Antibody substitutions against a tail fiber assembly protein

The target is a tail fiber assembly protein from the pseudomallei group: MITNEQLTFCVQQLYPGTANGQDYWIGHAVDANGNQRAPAAIFRWGRTDLRPPAPSEIGPLWAQYERAFNSMKADRAARNRREALLKAADAAVGRAADAGMDPTPFRKYRQALRDITAQSGYPMSIDWPEEPTI

The starting antibody Fv, numbered sequentially along each chain, is: VH: QVQLVQSGAEVKKPGSSVKVSCKASGYTIKGYPSHWVRQAPGQGLEWIGYILLKLNVTEYNQNFKDKATITADESTNTAYMELSSLRSEDTAFYFCARMKYAFAYWGQGTTVTVSS VL: DIQLTQSPSSLSASVGDRVTMSCKSSQSIYHEVAGGDVLAWYQQKPGKAPKLLIYWASKLQSGVPSRFSGSGSGTDFTLTISSLQPEDIATYYCHQYYQYSTFGGGTKLEIK

Every structure and every statement about binding here comes from computational prediction rather than measurement.

The first trial changes heavy-chain Leu55 to Asp and light-chain Val33 to Met. Leu55 nestles among target Phe9, Ala68, Phe69 and Met72, while Val33 rests on target Trp62. The pair is expected to reduce affinity greatly, so the start remains the working design. The variant cannot be placed reliably on the target. Burying a charge in that hydrophobic patch is a likely cause, although the methionine may contribute.

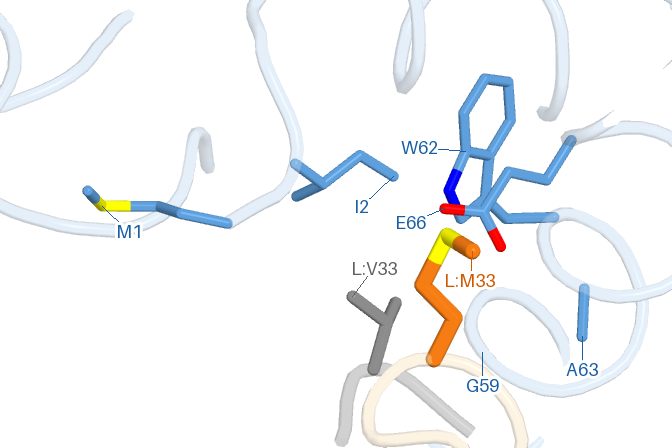
Light-chain Val33 to Met is overlaid on the earlier pose, with the old side chain gray, the new one orange and target residues, including Trp62, blue. The close-ups each come from a single predicted structure, whose polar contacts are dashed; the text goes by what most predictions agree on, which may be fewer bonds.

The second trial changes light-chain Tyr100, which lies against target Arg67, to Leu. This is expected to enhance affinity, and it enters the working design. Leucine touches the same arginine, perhaps fitting the aliphatic part of its side chain more comfortably than a bulky ring does.

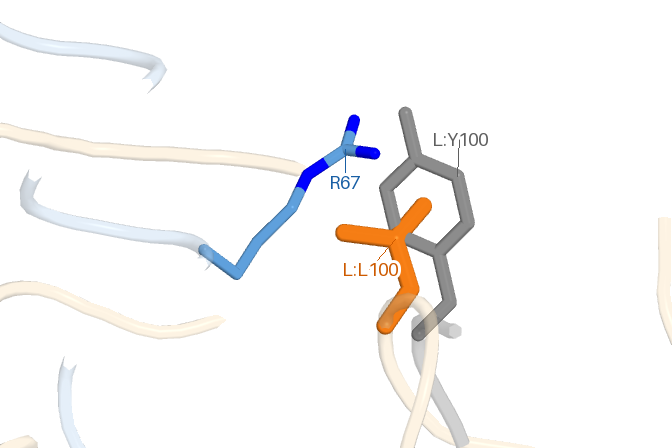
Light-chain Tyr100 to Leu is shown beside target Arg67.

Next come heavy-chain Asn56 to Gly and light-chain Tyr98 to Phe, at positions with no consistent target contact. Affinity is expected to fall, and neither is kept. The new residues also stay clear of the target, but heavy-chain Pro33 loses its contact with target Tyr65, suggesting an indirect effect on loop shape.

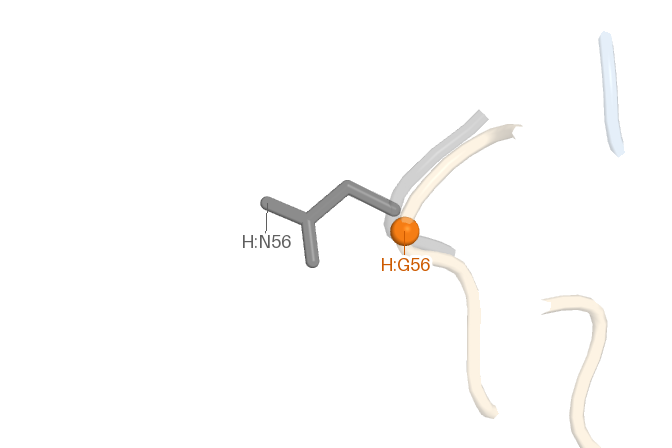
Heavy-chain Asn56 to Gly is shown with no target residue close enough to draw.

The fourth trial changes heavy-chain Tyr32, which only grazes target Gln64 and Tyr65, to Asp. Predicted affinity is essentially unchanged, and the working design stands. Aspartate hydrogen-bonds to Tyr65, while heavy-chain Pro33 loses contact with that residue, so gain and loss may cancel.

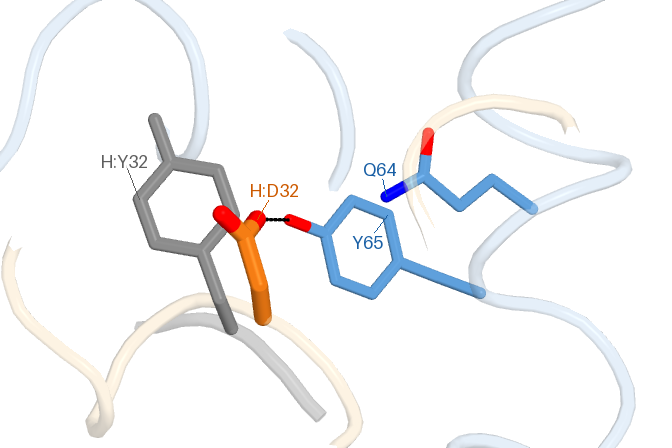
Heavy-chain Tyr32 to Asp appears with target Gln64 and Tyr65.

The fifth trial combines heavy-chain Tyr101 to Asn with light-chain Val33 to Tyr. The old side chains touch target Pro60 and Trp62, respectively. Together the substitutions are expected to enhance affinity, and both are carried forward. The Asn101 side chain only brushes target Gln64, but Tyr33 spreads across target Ile2, Ile58, Gly59 and Trp62. Wider coverage of this nonpolar surface could explain the gain, though neither substitution is tested alone.

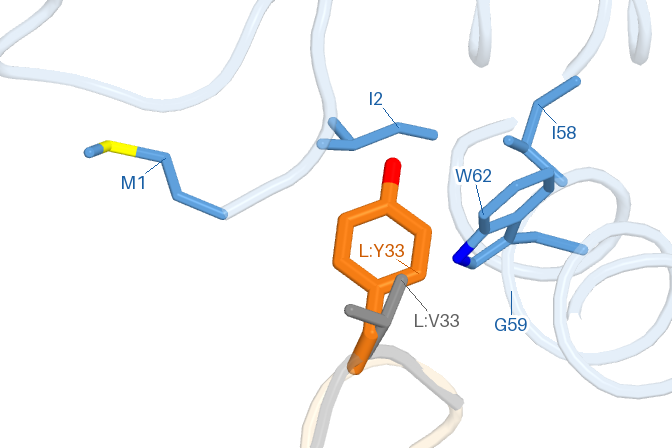
Light-chain Val33 to Tyr appears with target Ile2, Ile58, Gly59 and Trp62.

In the sixth trial, heavy-chain Tyr50, which sits against target Ala68, becomes His. The substitution is expected to reduce affinity and is dropped. Histidine scarcely reaches Ala68, and a hydrogen bond from heavy-chain Lys54 to target Gln13 disappears. The smaller, more polar ring probably covers the alanine less well.

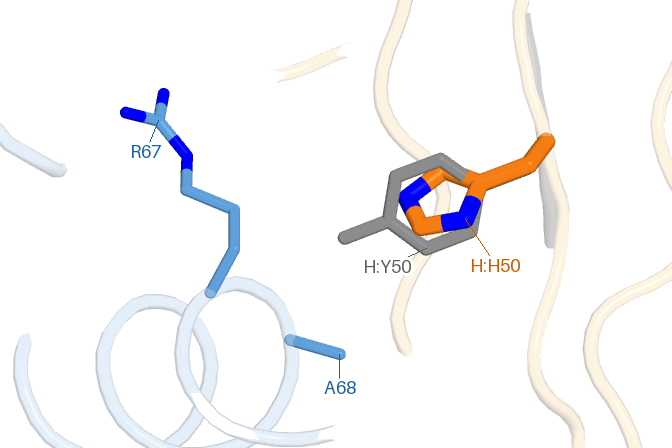
Heavy-chain Tyr50 to His is shown near target Arg67 and Ala68.

The seventh trial changes heavy-chain Met99 to Ser and light-chain His31 to Gln. Met99 makes a backbone hydrogen bond to target Gln64, while His31 touches target Ala63 and hydrogen-bonds to target Glu66. Reduced affinity is expected, so both old residues stay. All of these interactions persist in the variant, leaving the decline unexplained by contacts.

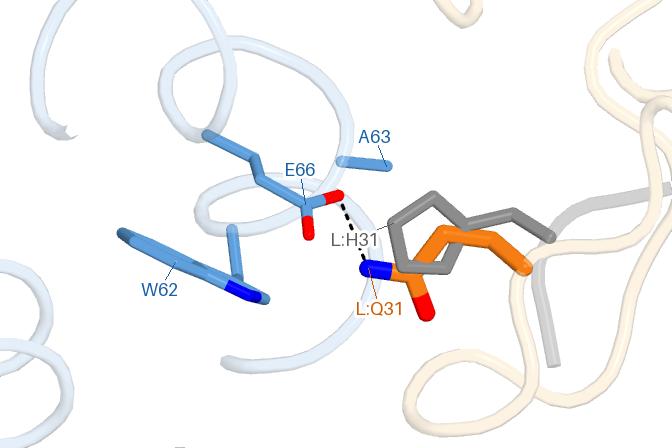
Light-chain His31 to Gln appears with target Trp62, Ala63 and Glu66.

The eighth trial pairs heavy-chain Glu59 to Ile with light-chain Tyr33 to His. Glu59 forms a salt bridge with target Arg67, and Tyr33 covers the patch around target Trp62. A large reduction in affinity is expected, and the working design is retained. No dependable bound arrangement emerges. Removing the arginine's charge partner is a plausible cause, but a more polar ring on the Trp62 patch could also matter.

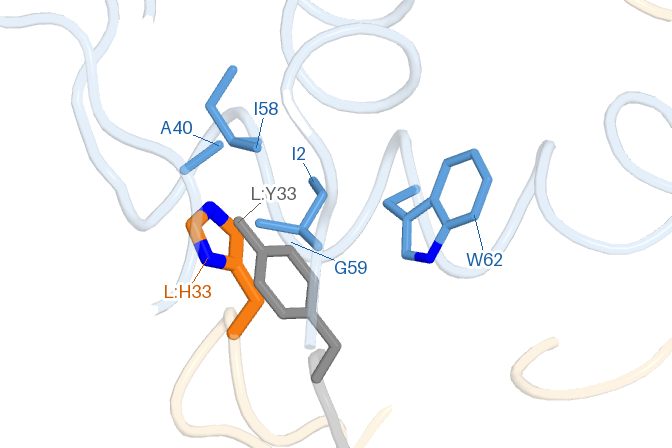
Light-chain Tyr33 to His is shown among target Ile2, Ile58, Gly59 and Trp62.

The ninth trial changes heavy-chain Pro33 to Ile and heavy-chain Lys54 to Arg. Pro33 leans on target Tyr65, while Lys54 touches target Phe9 and hydrogen-bonds to target Gln13. The pair is expected to enhance affinity and joins the working design. Ile33 still meets Tyr65, and Arg54 keeps the Gln13 bond without touching Phe9. Heavy-chain Leu55 and Val57 both lose contact with target Ala68. These contacts offer no clear reason for the gain, and neither substitution can take sole credit.

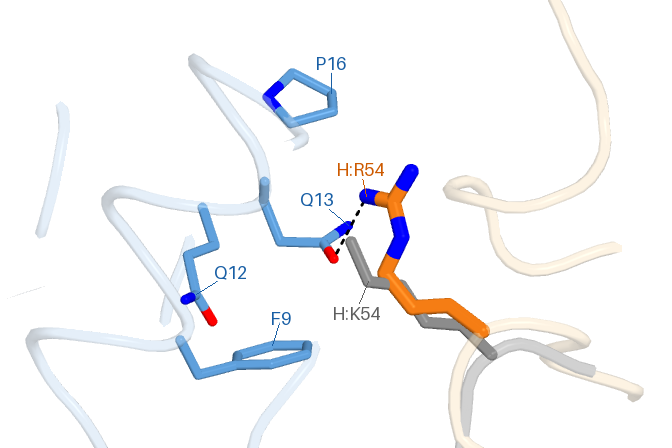
Heavy-chain Lys54 to Arg appears with target Phe9, Gln12, Gln13 and Pro16.

The tenth trial changes light-chain His31 to Thr and light-chain Leu100 back to Tyr. His31 engages target Ala63 and Glu66, and Leu100 touches target Arg67. This is expected to reduce affinity sharply, and neither is adopted. Thr31 loses the Glu66 bond and only skims Ala63, although Tyr100 adds a hydrogen bond to Arg67. The antibody shifts, costing heavy-chain Met99 its packing against target Gln64 and light-chain Tyr33 its contacts with target Ile2 and Ile58. Tyrosine is already the less favored residue in the second trial, and losing the histidine probably compounds that cost.

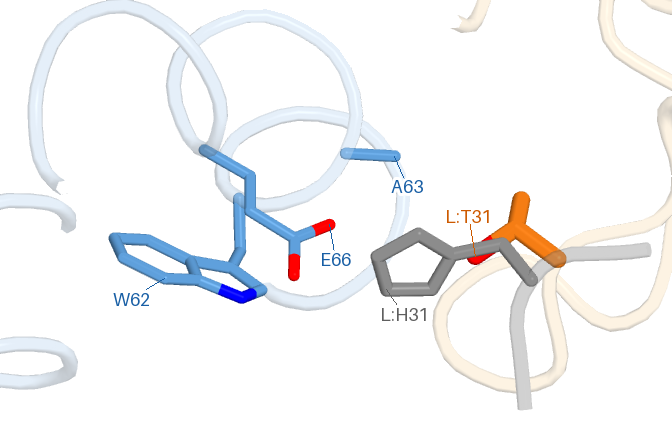
Light-chain His31 to Thr is shown beside target Trp62, Ala63 and Glu66.

The eleventh trial changes heavy-chain Tyr50, still against target Ala68, to Thr. Affinity is expected to decline, so tyrosine stays. Threonine makes no lasting target contact, although heavy-chain Val57 regains Ala68. As with histidine, a shorter side chain seems unable to fill this space.

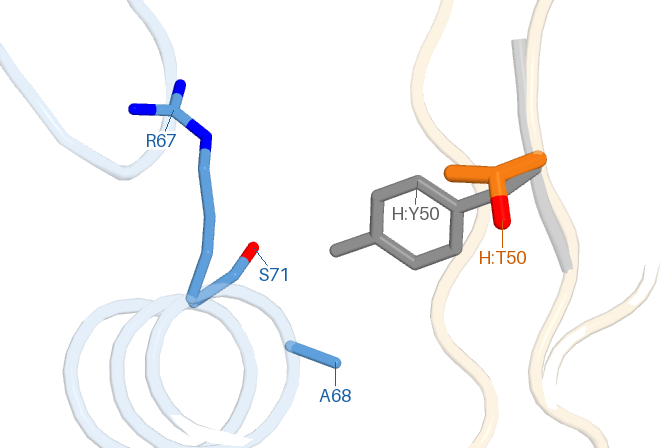
Heavy-chain Tyr50 to Thr appears with target Arg67, Ala68 and Ser71.

The twelfth trial changes light-chain Tyr33 to Ile and light-chain Gln99 to Leu. Tyr33 spans the target's Trp62 patch, and Gln99 hydrogen-bonds to target Arg67. Little change in affinity is expected, and the pair is not kept. Ile33 retains only Trp62, and light-chain Ala34 loses target Gly59. However, Leu99 lies against target Glu66 and Arg67, while heavy-chain Tyr50, Leu55 and Val57 gain interactions with target Ala68. These additions may offset the losses.

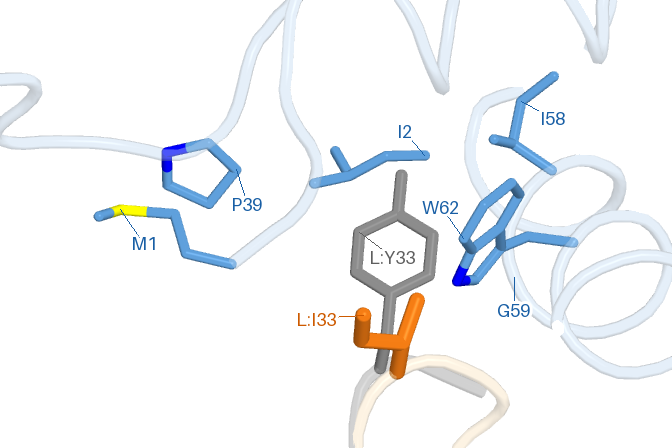
Light-chain Tyr33 to Ile is shown with target Ile2, Ile58, Gly59 and Trp62.

The thirteenth trial combines heavy-chain Gly31 to Asn with light-chain Leu100 to Ala. The glycine backbone hydrogen-bonds to target Gln13 and Tyr65, and the leucine rests on target Arg67. The combination is expected to reduce affinity and is set aside. Asn31 keeps only the Gln13 bond, and Ala100 hardly reaches Arg67. Either loss could be responsible.

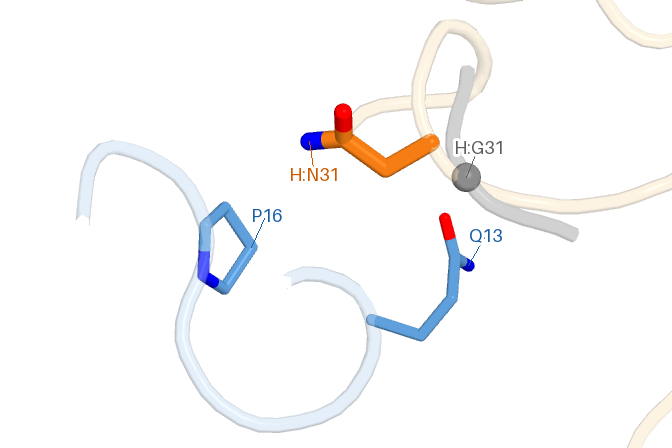
Heavy-chain Gly31 to Asn appears near target Gln13 and Pro16.

The fourteenth trial changes heavy-chain Tyr32 to Phe and light-chain Trp56 to Ser. Tyr32 grazes target Tyr65, while Trp56 covers target Pro60 and Ala63. Expected affinity stays about level, and the working design is unchanged. Phe32 remains peripheral and Ser56 loses the tryptophan's contacts. Interactions with target Gln64, Ile58 and Gly59 are also lost elsewhere. Perhaps in compensation, heavy-chain Leu52 reaches target Ala68, and light-chain Tyr33 hydrogen-bonds to the backbone of target Met1 and Ile2.

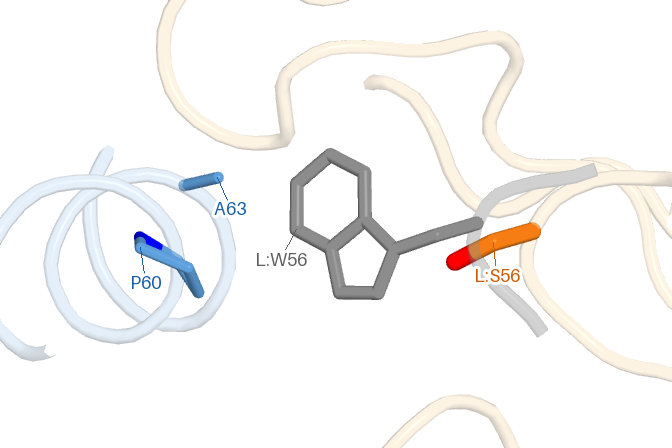
Light-chain Trp56 to Ser is shown with target Pro60 and Ala63.

The best design overall comes from the ninth trial. It carries heavy-chain Pro33 to Ile, Lys54 to Arg and Tyr101 to Asn, with light-chain Val33 to Tyr and Tyr100 to Leu. Together these are expected to enhance affinity greatly over the start.

Its sequence is: VH: QVQLVQSGAEVKKPGSSVKVSCKASGYTIKGYISHWVRQAPGQGLEWIGYILLRLNVTEYNQNFKDKATITADESTNTAYMELSSLRSEDTAFYFCARMKNAFAYWGQGTTVTVSS VL: DIQLTQSPSSLSASVGDRVTMSCKSSQSIYHEYAGGDVLAWYQQKPGKAPKLLIYWASKLQSGVPSRFSGSGSGTDFTLTISSLQPEDIATYYCHQYYQLSTFGGGTKLEIK

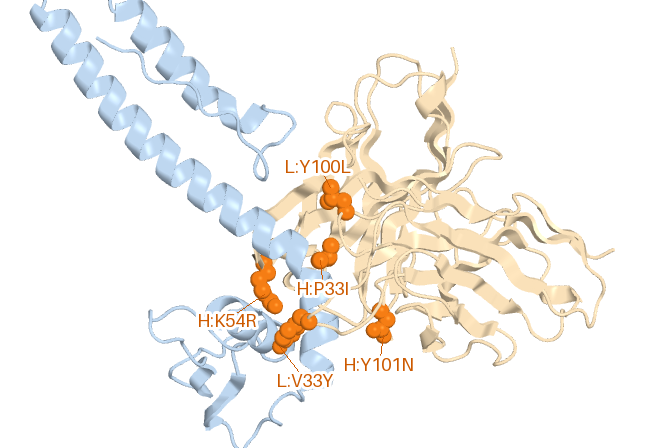
The whole final complex shows the target in pale blue, the binder in pale orange and side chains that differ from the start as orange spheres.

Against this target, the predictions favor nonpolar coverage supported by specific polar partners. On the heavy chain, that means hydrophobic Leu55 against target Phe9, Phe69 and Met72, Ile33 and Leu52 against target Tyr65, and a large Tyr50 reaching target Ala68. The favored polar partners are heavy-chain Glu59 for target Arg67, heavy-chain Arg54 and the Gly31 backbone for target Gln13, and light-chain His31 for target Glu66. On the light chain, a medium-sized aliphatic Leu100 suits target Arg67, and Tyr33 covers the target's Trp62 patch, although isoleucine there is tolerated alongside light-chain Leu99.

Single substitutions argue most directly against shrinking heavy-chain Tyr50 or keeping tyrosine at light-chain position 100. With less certainty, paired substitutions argue against a charge at heavy-chain position 55, removing the heavy-chain Glu59 salt bridge, replacing light-chain His31 or trimming light-chain Leu100 to Ala. An added hydrogen bond need not enhance predicted affinity when packing is lost elsewhere.